A site that mixes greasy side chains with exposed backbone and charged loops poses an awkward chemical problem: a binder has to cover the oily surface without leaving polar groups stranded from water. Here the site belonged to dihydrofolate reductase from an unclassified Veillonella, and the binder was a 121-residue nanobody. All structures and outcomes below were computed, and none was confirmed by experiment.

Target sequence: MLAMIVAVAENGVIGKDNQLIWRIPEDLAYFKQRTTGHVIIMGRKTLESLPFLLPNREHWVITSQLDYIPPYEGVKVFHSPEEAAQEAQDIELAYCIGGAQVYASMAPYADRLYVTELHRAFTGDVTFTEHTKPEWMEIERIPGAGQEDLSYDFVTYERRK

Starting nanobody: QVQLQESGGGLVQAGGSLRLSCAASRSIDSLLSMNWYRQPPGMQRELVATIYYTGDITYADSVKGRFTISRDRARNTVYLQMNSLKPEDTGVYYCNAEDGRNRFVPDKEYWGQGTQVTVSS

Modelled complex:
Amino acid sequence: MLAMIVAVAENGVIGKDNQLIWRIPEDLAYFKQRTTGHVIIMGRKTLESLPFLLPNREHWVITSQLDYIPPYEGVKVFHSPEEAAQEAQDIELAYCIGGAQVYASMAPYADRLYVTELHRAFTGDVTFTEHTKPEWMEIERIPGAGQEDLSYDFVTYERRK
Amino acid sequence: QVQLQESGGGLVQAGGSLRLSCAASRSIDSLLSMNWYRQPPGMQRELVATIYYTGDITYADSVKGRFTISRDRARNTVYLQMNSLKPEDTGVYYCNAEDGRNRFVPDKEYWGQGTQVTVSS
């Protein structure tokens, strides 16, 4: 099964300059809880933004650079979203973790969305709006604990049919 | 490693103004956010204002319309302009910085030493 996991502002923003805008410790914990023990799928810039490989997760990178050598050992490299999606069919669960290009290219293959919905707009240059499309049905909404001047929900969407 | 130094606190009459400054030892463009907190006498520390690296700004409801957070990127300094001060604004004001723009690993926080603001009636 292929899922996508993302935190998104009220106006659809997910980042600026390939970087996160907000700090939500509860969302970091949610991300860790969901993804530990599973495959995580990302773009090259996301992989290179990591200070180290995330423990107890298999890292898959999708890049159009045919000669790409990951900065870490043990990273599985794909040169097409289709190949990564086919490999993901044979495993219990894989998570797309970003960035925006990977979300967009993998969205047709995803069965589930795990969206942290921030109830505030932020200035940014990268968006995610897949969960607003009619093919997605909200199946669970868990209120976050909240932070000063920032509320959020942990929302699960499932693909219709 | 970020060192934060506040200045500009003092004694002021109700209705007066003060400007606090926070100088950072590292480029504020490399930090997620710069924040002002305050601790009133005998109370818990509370968030007053935030400026994100994107330029987005938030305020606590108790200070909206009276306080303005701003930054000078060239000087690595964040300011809190406090107008129409009230006795309840009395407290120690702390500069805070959040580091890390990565959802996947824990962030770090840094705190200044604090500067006293006293508003007399």
């Amino acid at each position: 099964m292929l899922a996508m996991i993302v935190a998104v502002a009220e106006n659809g923003v997910i980042g600026k300059d390939n970087q996160l805008i907000w700090r939500i410790p509860e969302d970091l914990a949610y991300f860790k809880q969901r993804t530990t023990g599973h495959v995580i799928i990302m773009g090259r810039k996301t992989l290179e933004s990591l200070p180290f490989l995330l423990p107890n997760r298999e890292h898959w990178v999708i890049t159009s650079q045919l000669d790409y050598i990951p900065p870490y050992e043990g990273v599985k490299v794909f040169h097409s979203p289709e190949e990564a999606a086919q490999e993901a069919q044979d495993i219990e669960l894989a998570y797309c973790i970003g960035g925006a290009q990977v979300y967009a290219s993998m969205a047709p293959y995803a069965d589930r969305l795990y969206v942290t919905e921030l109830h505030r707009a932020f200035t940014g240059d990268v968006t995610f709006t897949e969960h607003t499309k009619p093919e997605w049905m909200e199946i669970e909404r868990i209120p976050g604990a909240g932070q000063e001047d920032l509320s959020y929900d942990f929302v699960t969407y499932e693909r219709r049919k | 490693q970020v060192q934060l130094q506040e200045s500009g606190g003092g004694l002021v009459q109700a209705g007066g103004s003060l400007r606090l400054s926070c100088a950072a030892s590292r480029s504020i463009d490399s930090l997620l956010s710069m924040n002002w907190y305050r601790q009133p006498p005998g109370m818990q520390r509370e968030l007053v204002a935030t400026i994100y690296y994107t330029g987005d700004i938030t305020y606590a409801d108790s200070v909206k319309g009276r306080f303005t957070i701003s930054r000078d990127r060239a000087r690595n300094t964040v300011y809190l302009q406090m107008n129409s001060l009230k006795p309840e604004d009395t407290g120690v004001y702390y500069c805070n910085a959040e580091d890390g723009r990565n959802r996947f690993v824990p962030d770090k926080e840094y705190w200044g030493q604090g500067t006293q603001v006293t508003v007399s009636s």

Numbering runs sequentially along each chain and follows no antibody scheme. A script made every swap in the nanobody, building each variant on the best one so far, the working design. CDR1, CDR2 and CDR3 are the nanobody's binding loops.

## Variant 1: Charges in two loops

Tyr52→Arg + Tyr53→Lys + Arg103→Asp changed CDR2 and CDR3 of a starting design that had no reliable position on the target. With these swaps, predicted binding was weaker. The variant found no clear position either, so no contacts explained the decline.

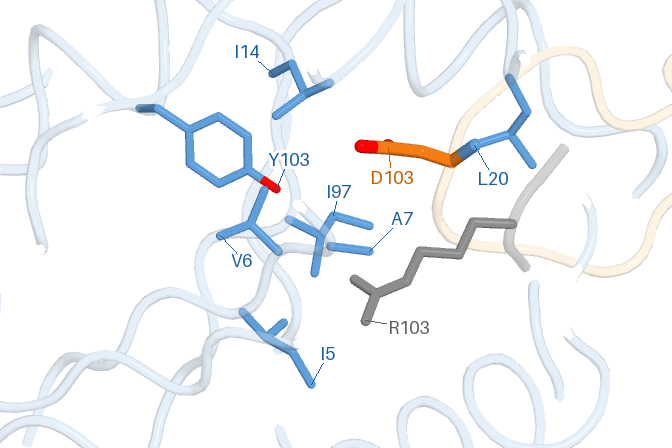
Arg103→Asp, with the old side chain in gray, the new one in orange, and target residues including Ile14, Leu20 and Ile97 in blue. Dashes in these pictures mark polar contacts in a single prediction; some don't hold up in repeat predictions, and the text doesn't count them.

## Variant 2: Close chemical relatives

Tyr52→Phe + Glu98→Gln + Arg103→Lys again began from the start, with no dependable contacts. Swapping these in left a far stronger predicted binder, which became the working design.

Phe52 now rested against target Trp22 and Phe122, and Gln98 against target Arg23. Lys103 lay along target Leu20 and hydrogen-bonded to the backbone of Ile14. Small chemical changes had apparently let both loops settle, though this comparison could not divide the credit.

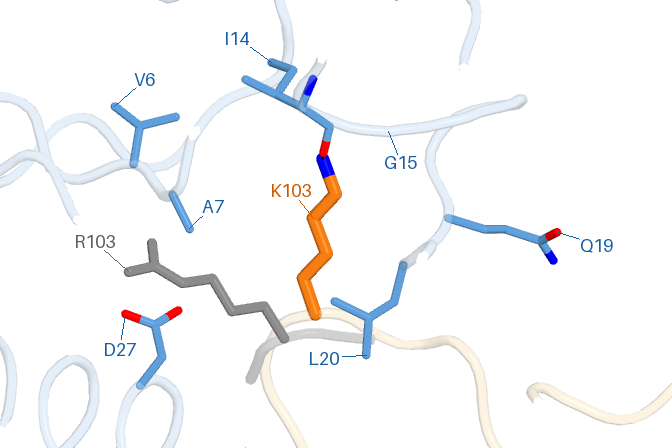
Arg103→Lys among target residues including Ile14, Gln19, Leu20 and Asp27.

## Variant 3: Amide or acid

Consider Gln98→Glu, which restored the original acid to a CDR3 position touching target Arg23. It hurt predicted binding badly, and the nanobody could no longer be placed reliably. Gln98 therefore mattered, but its contact did not explain why, since an acid should suit arginine. Perhaps the charge was costly to remove from water.

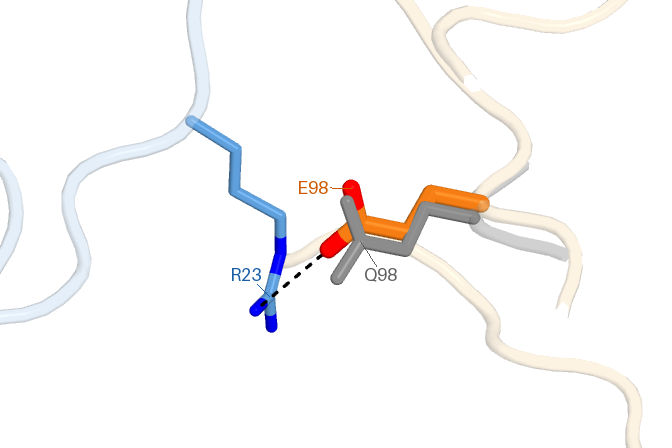
Gln98→Glu beside target Arg23.

## Variant 4: A greasier CDR3

Gln98→Trp + Arg101→Leu + Pro106→Phe replaced residues that touched, respectively, target Arg23, the Gln19 and Leu20 pair, and Leu28. With these swaps, the modelled nanobody appeared to bind far less tightly. No convincing arrangement remained, possibly because of added bulk or lost polar groups.

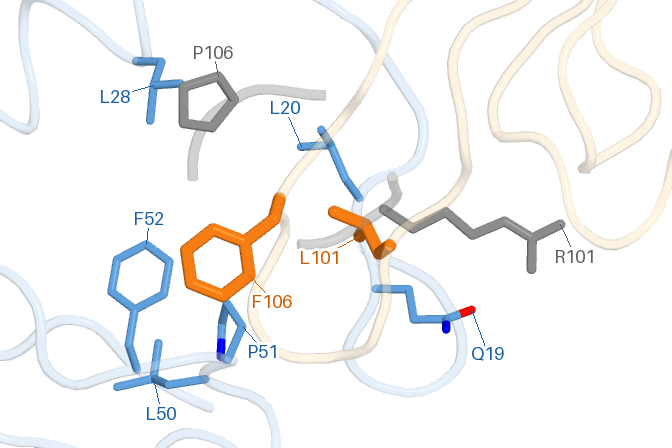
Arg101→Leu + Pro106→Phe laid onto the working design's pose, near target Gln19, Leu20, Leu28 and Phe52.

## Variant 5: Ring or branch

Phe104→Ile changed a CDR3 residue nestled among target Phe31, Thr46, Leu50, Leu54 and Ile97. Swapping in isoleucine left a much weaker predicted binder with no settled position. Both residues are hydrophobic, so this largely oily pocket probably depended on the ring's reach and flat shape.

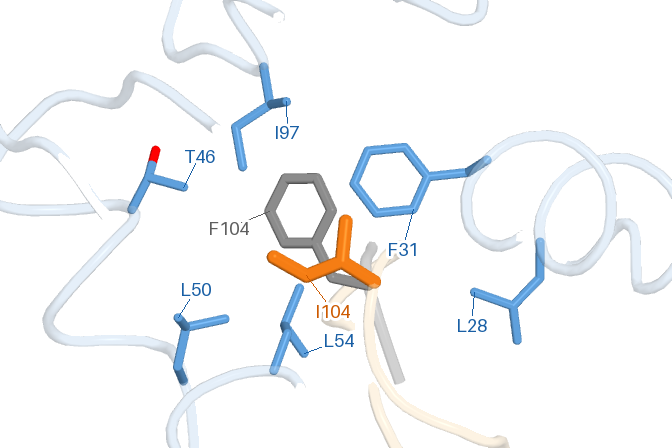
Phe104→Ile among target Phe31, Thr46, Leu50, Leu54 and Ile97.

## Variant 6: Glycine at 101

Next came Arg101→Gly. The arginine had leaned on target Gln19 and hydrogen-bonded to it, while its backbone paired with that of target Leu20. The swap sharply hurt predicted binding and left the placement uncertain. Glycine can still make backbone bonds, so the missing side chain or a floppier loop was the likelier cause.

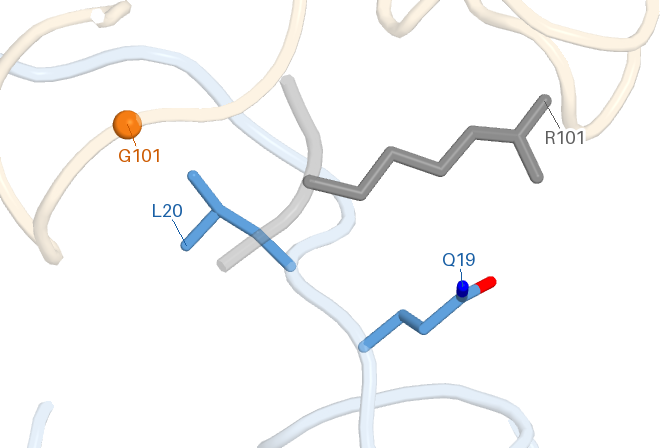
Arg101→Gly overlaid on the working design's pose, beside target Gln19 and Leu20.

## Variant 7: Tyrosine at 101

Arg101→Tyr put a ring at the same contact with target Gln19 and Leu20. With it, the nanobody was predicted to bind far less tightly, and no trustworthy complex emerged. Size and a hydroxyl group apparently could not stand in for arginine's flexible chain and charged tip.

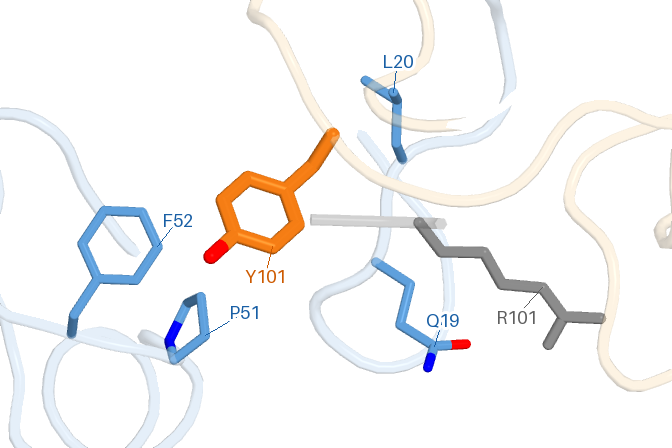
Arg101→Tyr laid onto the working design's pose, with target Gln19, Leu20, Pro51 and Phe52.

## Variant 8: Positions 101 and 105

Arg101→Met + Val105→Tyr changed that arginine along with a valine resting on target Pro51 and Phe52. The pair left a much weaker predicted binder without a defined position. Methionine lacks arginine's hydrogen-bond donors and tyrosine may have crowded the valine's space, so either could have been responsible.

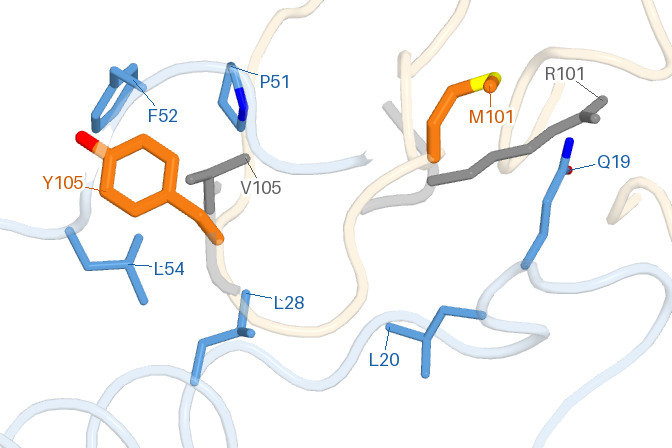
Arg101→Met + Val105→Tyr near target Gln19, Leu20, Pro51 and Phe52.

## Variant 9: Nonpolar swaps in two loops

Now take Thr54→Val + Asp56→Phe + Val105→Pro. In CDR2, Thr54 had touched target Ile21, while Asp56 met Phe122 and hydrogen-bonded to the side chain and backbone of Thr123. Val105 had covered target Pro51 and Phe52.

The combination hurt predicted binding severely, and the fit became unresolved. Losing the aspartate's hydrogen bonds was one plausible cause, though proline might also have reshaped CDR3.

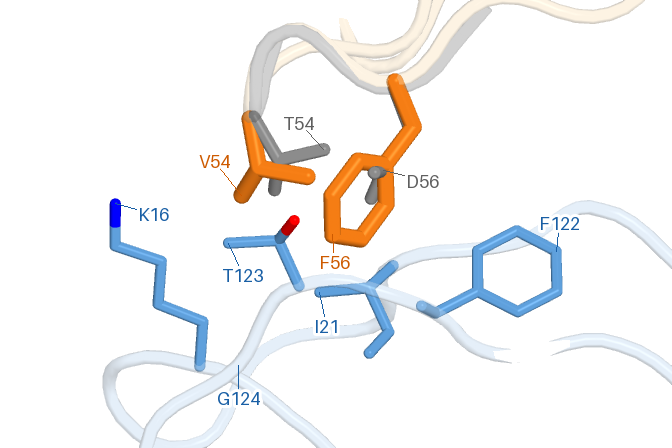
Thr54→Val + Asp56→Phe overlaid on the working design's pose, near target Ile21, Phe122 and Thr123.

## Variant 10: Tyrosine at 107

Asp107→Tyr replaced a CDR3 acid that formed a salt bridge with target Arg23. With tyrosine, modelled binding was far weaker. The ring still touched Arg23, but the bridge was gone and binder Leu32 lost its own contact with that arginine. The bulky ring may have disturbed its surroundings, so the lost charge was not necessarily to blame.

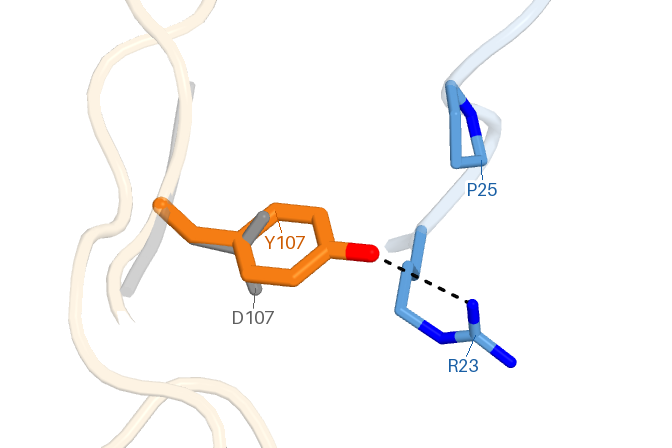
Asp107→Tyr beside target Arg23 and Pro25.

## Variant 11: Isoleucine at 58

Thr58→Ile altered a CDR2 residue lying against target Arg120 and Asp149. Swapping in isoleucine gave a stronger predicted binder, and it became the working design.

Ile58 rested on target Glu148 instead. Elsewhere, binder Asn102 gained a hydrogen bond to target Ser49, while binder Tyr59 lost its backbone bond to target Asp149. The larger nonpolar side chain may have fitted well against the carbon stem of the glutamate.

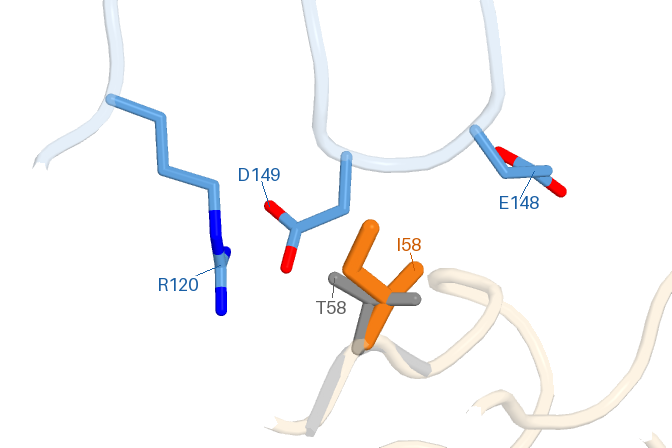
Thr58→Ile with target Arg120, Glu148 and Asp149.

## Variant 12: Positions 59 and 104

Turn to Tyr59→Arg + Phe104→Met. Tyr59 had only grazed target Asp149, whereas Phe104 filled the oily pocket. The pair did great harm to predicted binding.

Arg59 also just brushed Asp149, and Met104 reached the same pocket residues. Although CDR2 gained contacts, binder Lys103 lost its bond to target Ile14, and binder Pro106 left target Leu28. This suggested that CDR3 sat less well even with the pocket occupied.

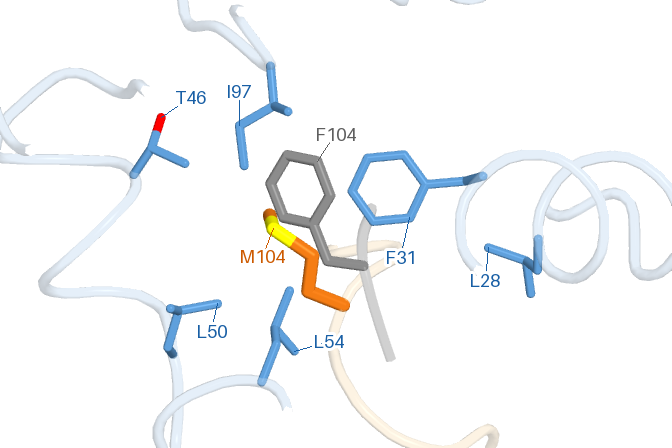
Phe104→Met among target Leu28, Phe31, Leu50, Leu54 and Ile97.

## Variant 13: Neighbors in CDR3

Asn102→Thr + Lys103→Tyr changed residues hydrogen-bonded to target Ser49 and Ile14, respectively. With both swaps, the nanobody was expected to bind less tightly.

Tyr103 bonded to the backbones of target Ile14 and Gln19, but Thr102 made only glancing contacts. Binder Phe104 lost target Thr46 and Leu50, and binder Glu109 lost its salt bridge to target Arg23. Giving up the Ser49 bonds and loosening the pocket probably outweighed the gain.

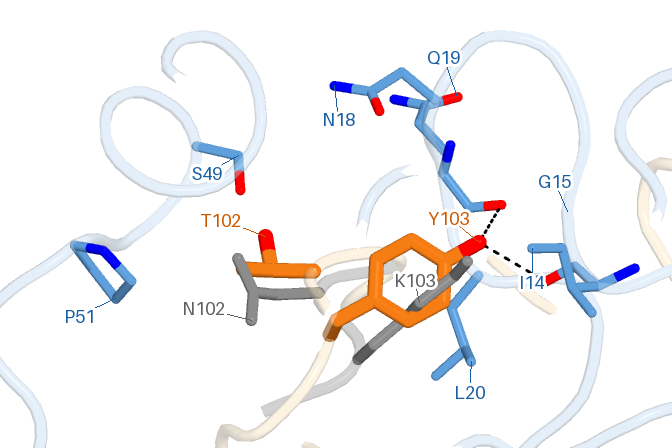
Asn102→Thr + Lys103→Tyr near target Ile14, Gln19, Leu20 and Ser49.

## Variant 14: Trading hydrophobic shapes

Ile58→Leu + Phe104→Met + Val105→Ile reshaped the contacts with target Glu148, the pocket, and the Pro51 and Phe52 patch. Swapping these in left a weaker predicted binder.

Leu58 added target Leu150, Ile105 added target Leu50, and Met104 kept the pocket contacts. Despite further gains elsewhere, binder Lys103 and Glu109 lost their links to target Ile14 and Arg23. Both Met104 variants thus lost the Ile14 bond, hinting that the ring helped position the loop, though neither isolated that swap.

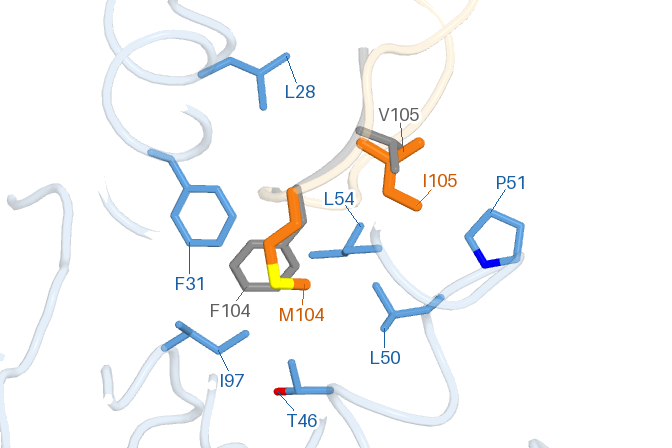
Phe104→Met + Val105→Ile among target Phe31, Leu50, Pro51 and Leu54.

## Variant 15: Positions 32 and 56

Consider Leu32→Val + Asp56→Asn. In CDR1, Leu32 had touched target Leu20, Ile21 and Arg23, while Asp56 in CDR2 bonded to target Thr123. The swaps hurt predicted binding greatly, leaving no dependable placement. Valine may have been too short, or asparagine a poorer hydrogen-bond acceptor than the acid.

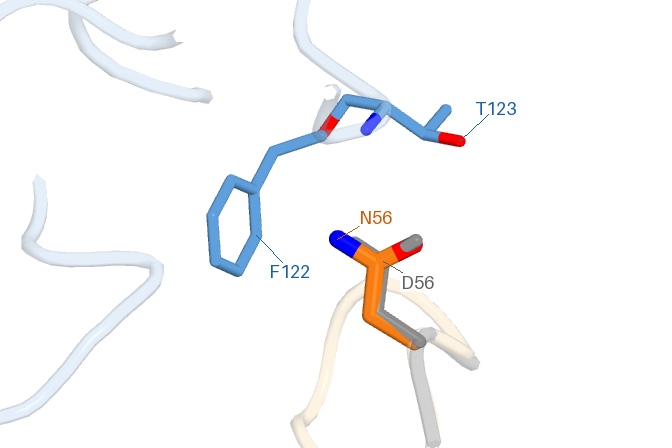
Asp56→Asn beside target Phe122 and Thr123.

## Variant 16: Two acids and a tyrosine

Asp56→Tyr + Tyr59→Val + Asp107→Ile replaced residues that bonded to target Thr123, skimmed Asp149 and bridged to Arg23, respectively. With these swaps, computed binding was much weaker.

Tyr56 hydrogen-bonded to target Arg120 instead, Val59 had no lasting partner, and Ile107 still touched target Arg23. Binder Leu32 and Leu47 also lost contacts. Leaving Thr123 was a likely cost, consistent with the other variants that replaced Asp56.

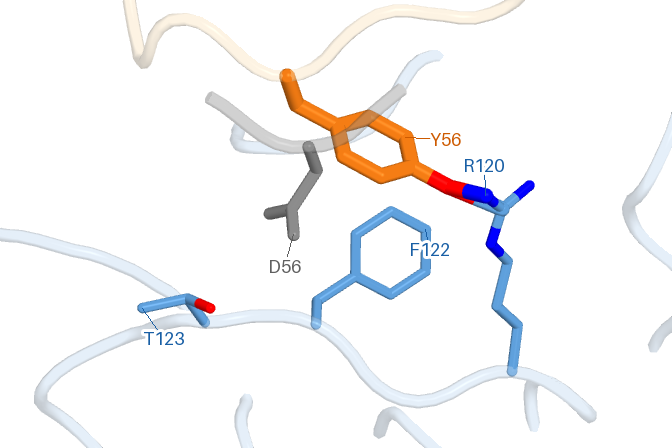
Asp56→Tyr with target Arg120, Phe122 and Thr123.

## Variant 17: Position 101 in a new background

Arg101→Tyr returned, now with Ile58 present and the arginine still engaging target Gln19 and Leu20. Swapping in tyrosine again left a far weaker predicted binder.

This time contacts could be read: Tyr101 merely brushed target Ser49. CDR2 gained contacts with target Lys16 and Ile21, but binder Tyr53 and Lys103 lost their bonds to the target backbone at Leu20 and Ile14. Arginine seemed to help align more than its own loop.

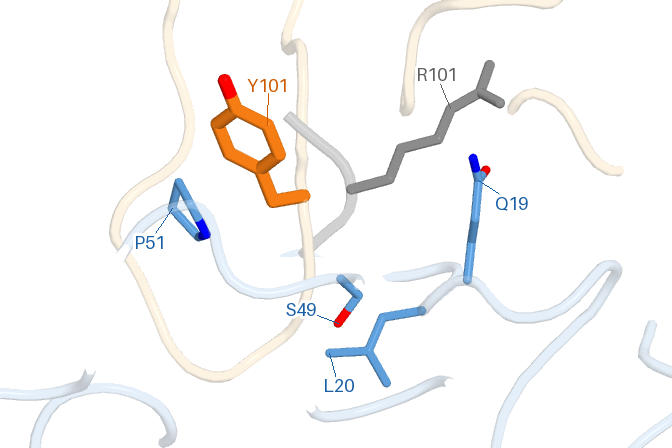
Arg101→Tyr with target Gln19, Leu20, Ser49 and Pro51.

## Variant 18: Positions 59 and 107

Now take Tyr59→Thr + Asp107→Pro, which changed the faint contact with target Asp149 and the salt bridge to target Arg23. The pair helped predicted binding and was carried forward.

Thr59 bonded through its backbone to target Asp149, and Pro107 rested on Arg23. Binder Ile58 added target Arg120 and Asp149, and the backbone of binder Asp61 bonded to target Glu148. Arg23 lost its contact with binder Leu32 and its salt bridges to positions 107 and 109. Better seating of CDR2, or a stiffer CDR3, may have more than compensated.

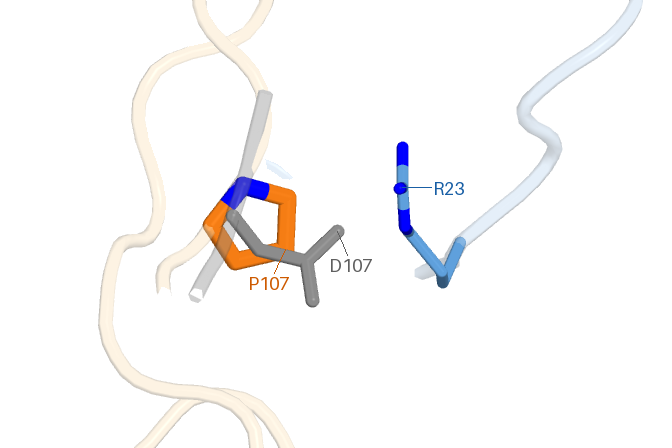
Asp107→Pro beside target Arg23.

## What the predictions favor

Variant 18 was the best design overall, with a confidently modelled interface and far better predicted binding than the start. It carried Tyr52→Phe + Thr58→Ile + Tyr59→Thr + Glu98→Gln + Arg103→Lys + Asp107→Pro.

Final sequence: QVQLQESGGGLVQAGGSLRLSCAASRSIDSLLSMNWYRQPPGMQRELVATIFYTGDIITADSVKGRFTISRDRARNTVYLQMNSLKPEDTGVYYCNAQDGRNKFVPPKEYWGQGTQVTVSS

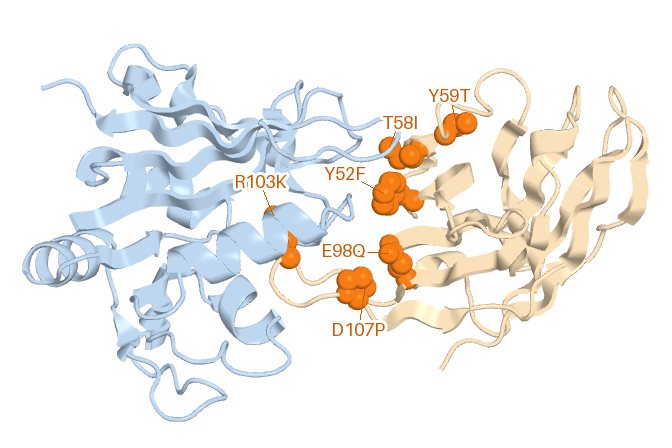
The final complex, with the target in pale blue, the nanobody in pale orange and side chains that differ from the start as orange spheres.

In CDR3, the predictions most clearly favor phenylalanine at 104 for the oily pocket, arginine at 101 for target Gln19 and Leu20, and neutral glutamine at 98 beside target Arg23. Combined swaps give softer support to hydrogen-bonding Asn102 and Lys103, a compact Val105, and proline at 107, where a salt bridge appeared dispensable.

In CDR2, they favor isoleucine at 58 against the target loop holding Glu148 and Asp149. Less certainly, they favor threonine at 59, phenylalanine at 52 against target Trp22, and aspartate at 56 to accept hydrogen bonds from target Thr123.

They argue against glutamate at 98, glycine or tyrosine at 101, isoleucine at 104 and tyrosine at 107. More broadly, they discourage adding hydrophobic contact at the expense of hydrogen bonds to the target's backbone.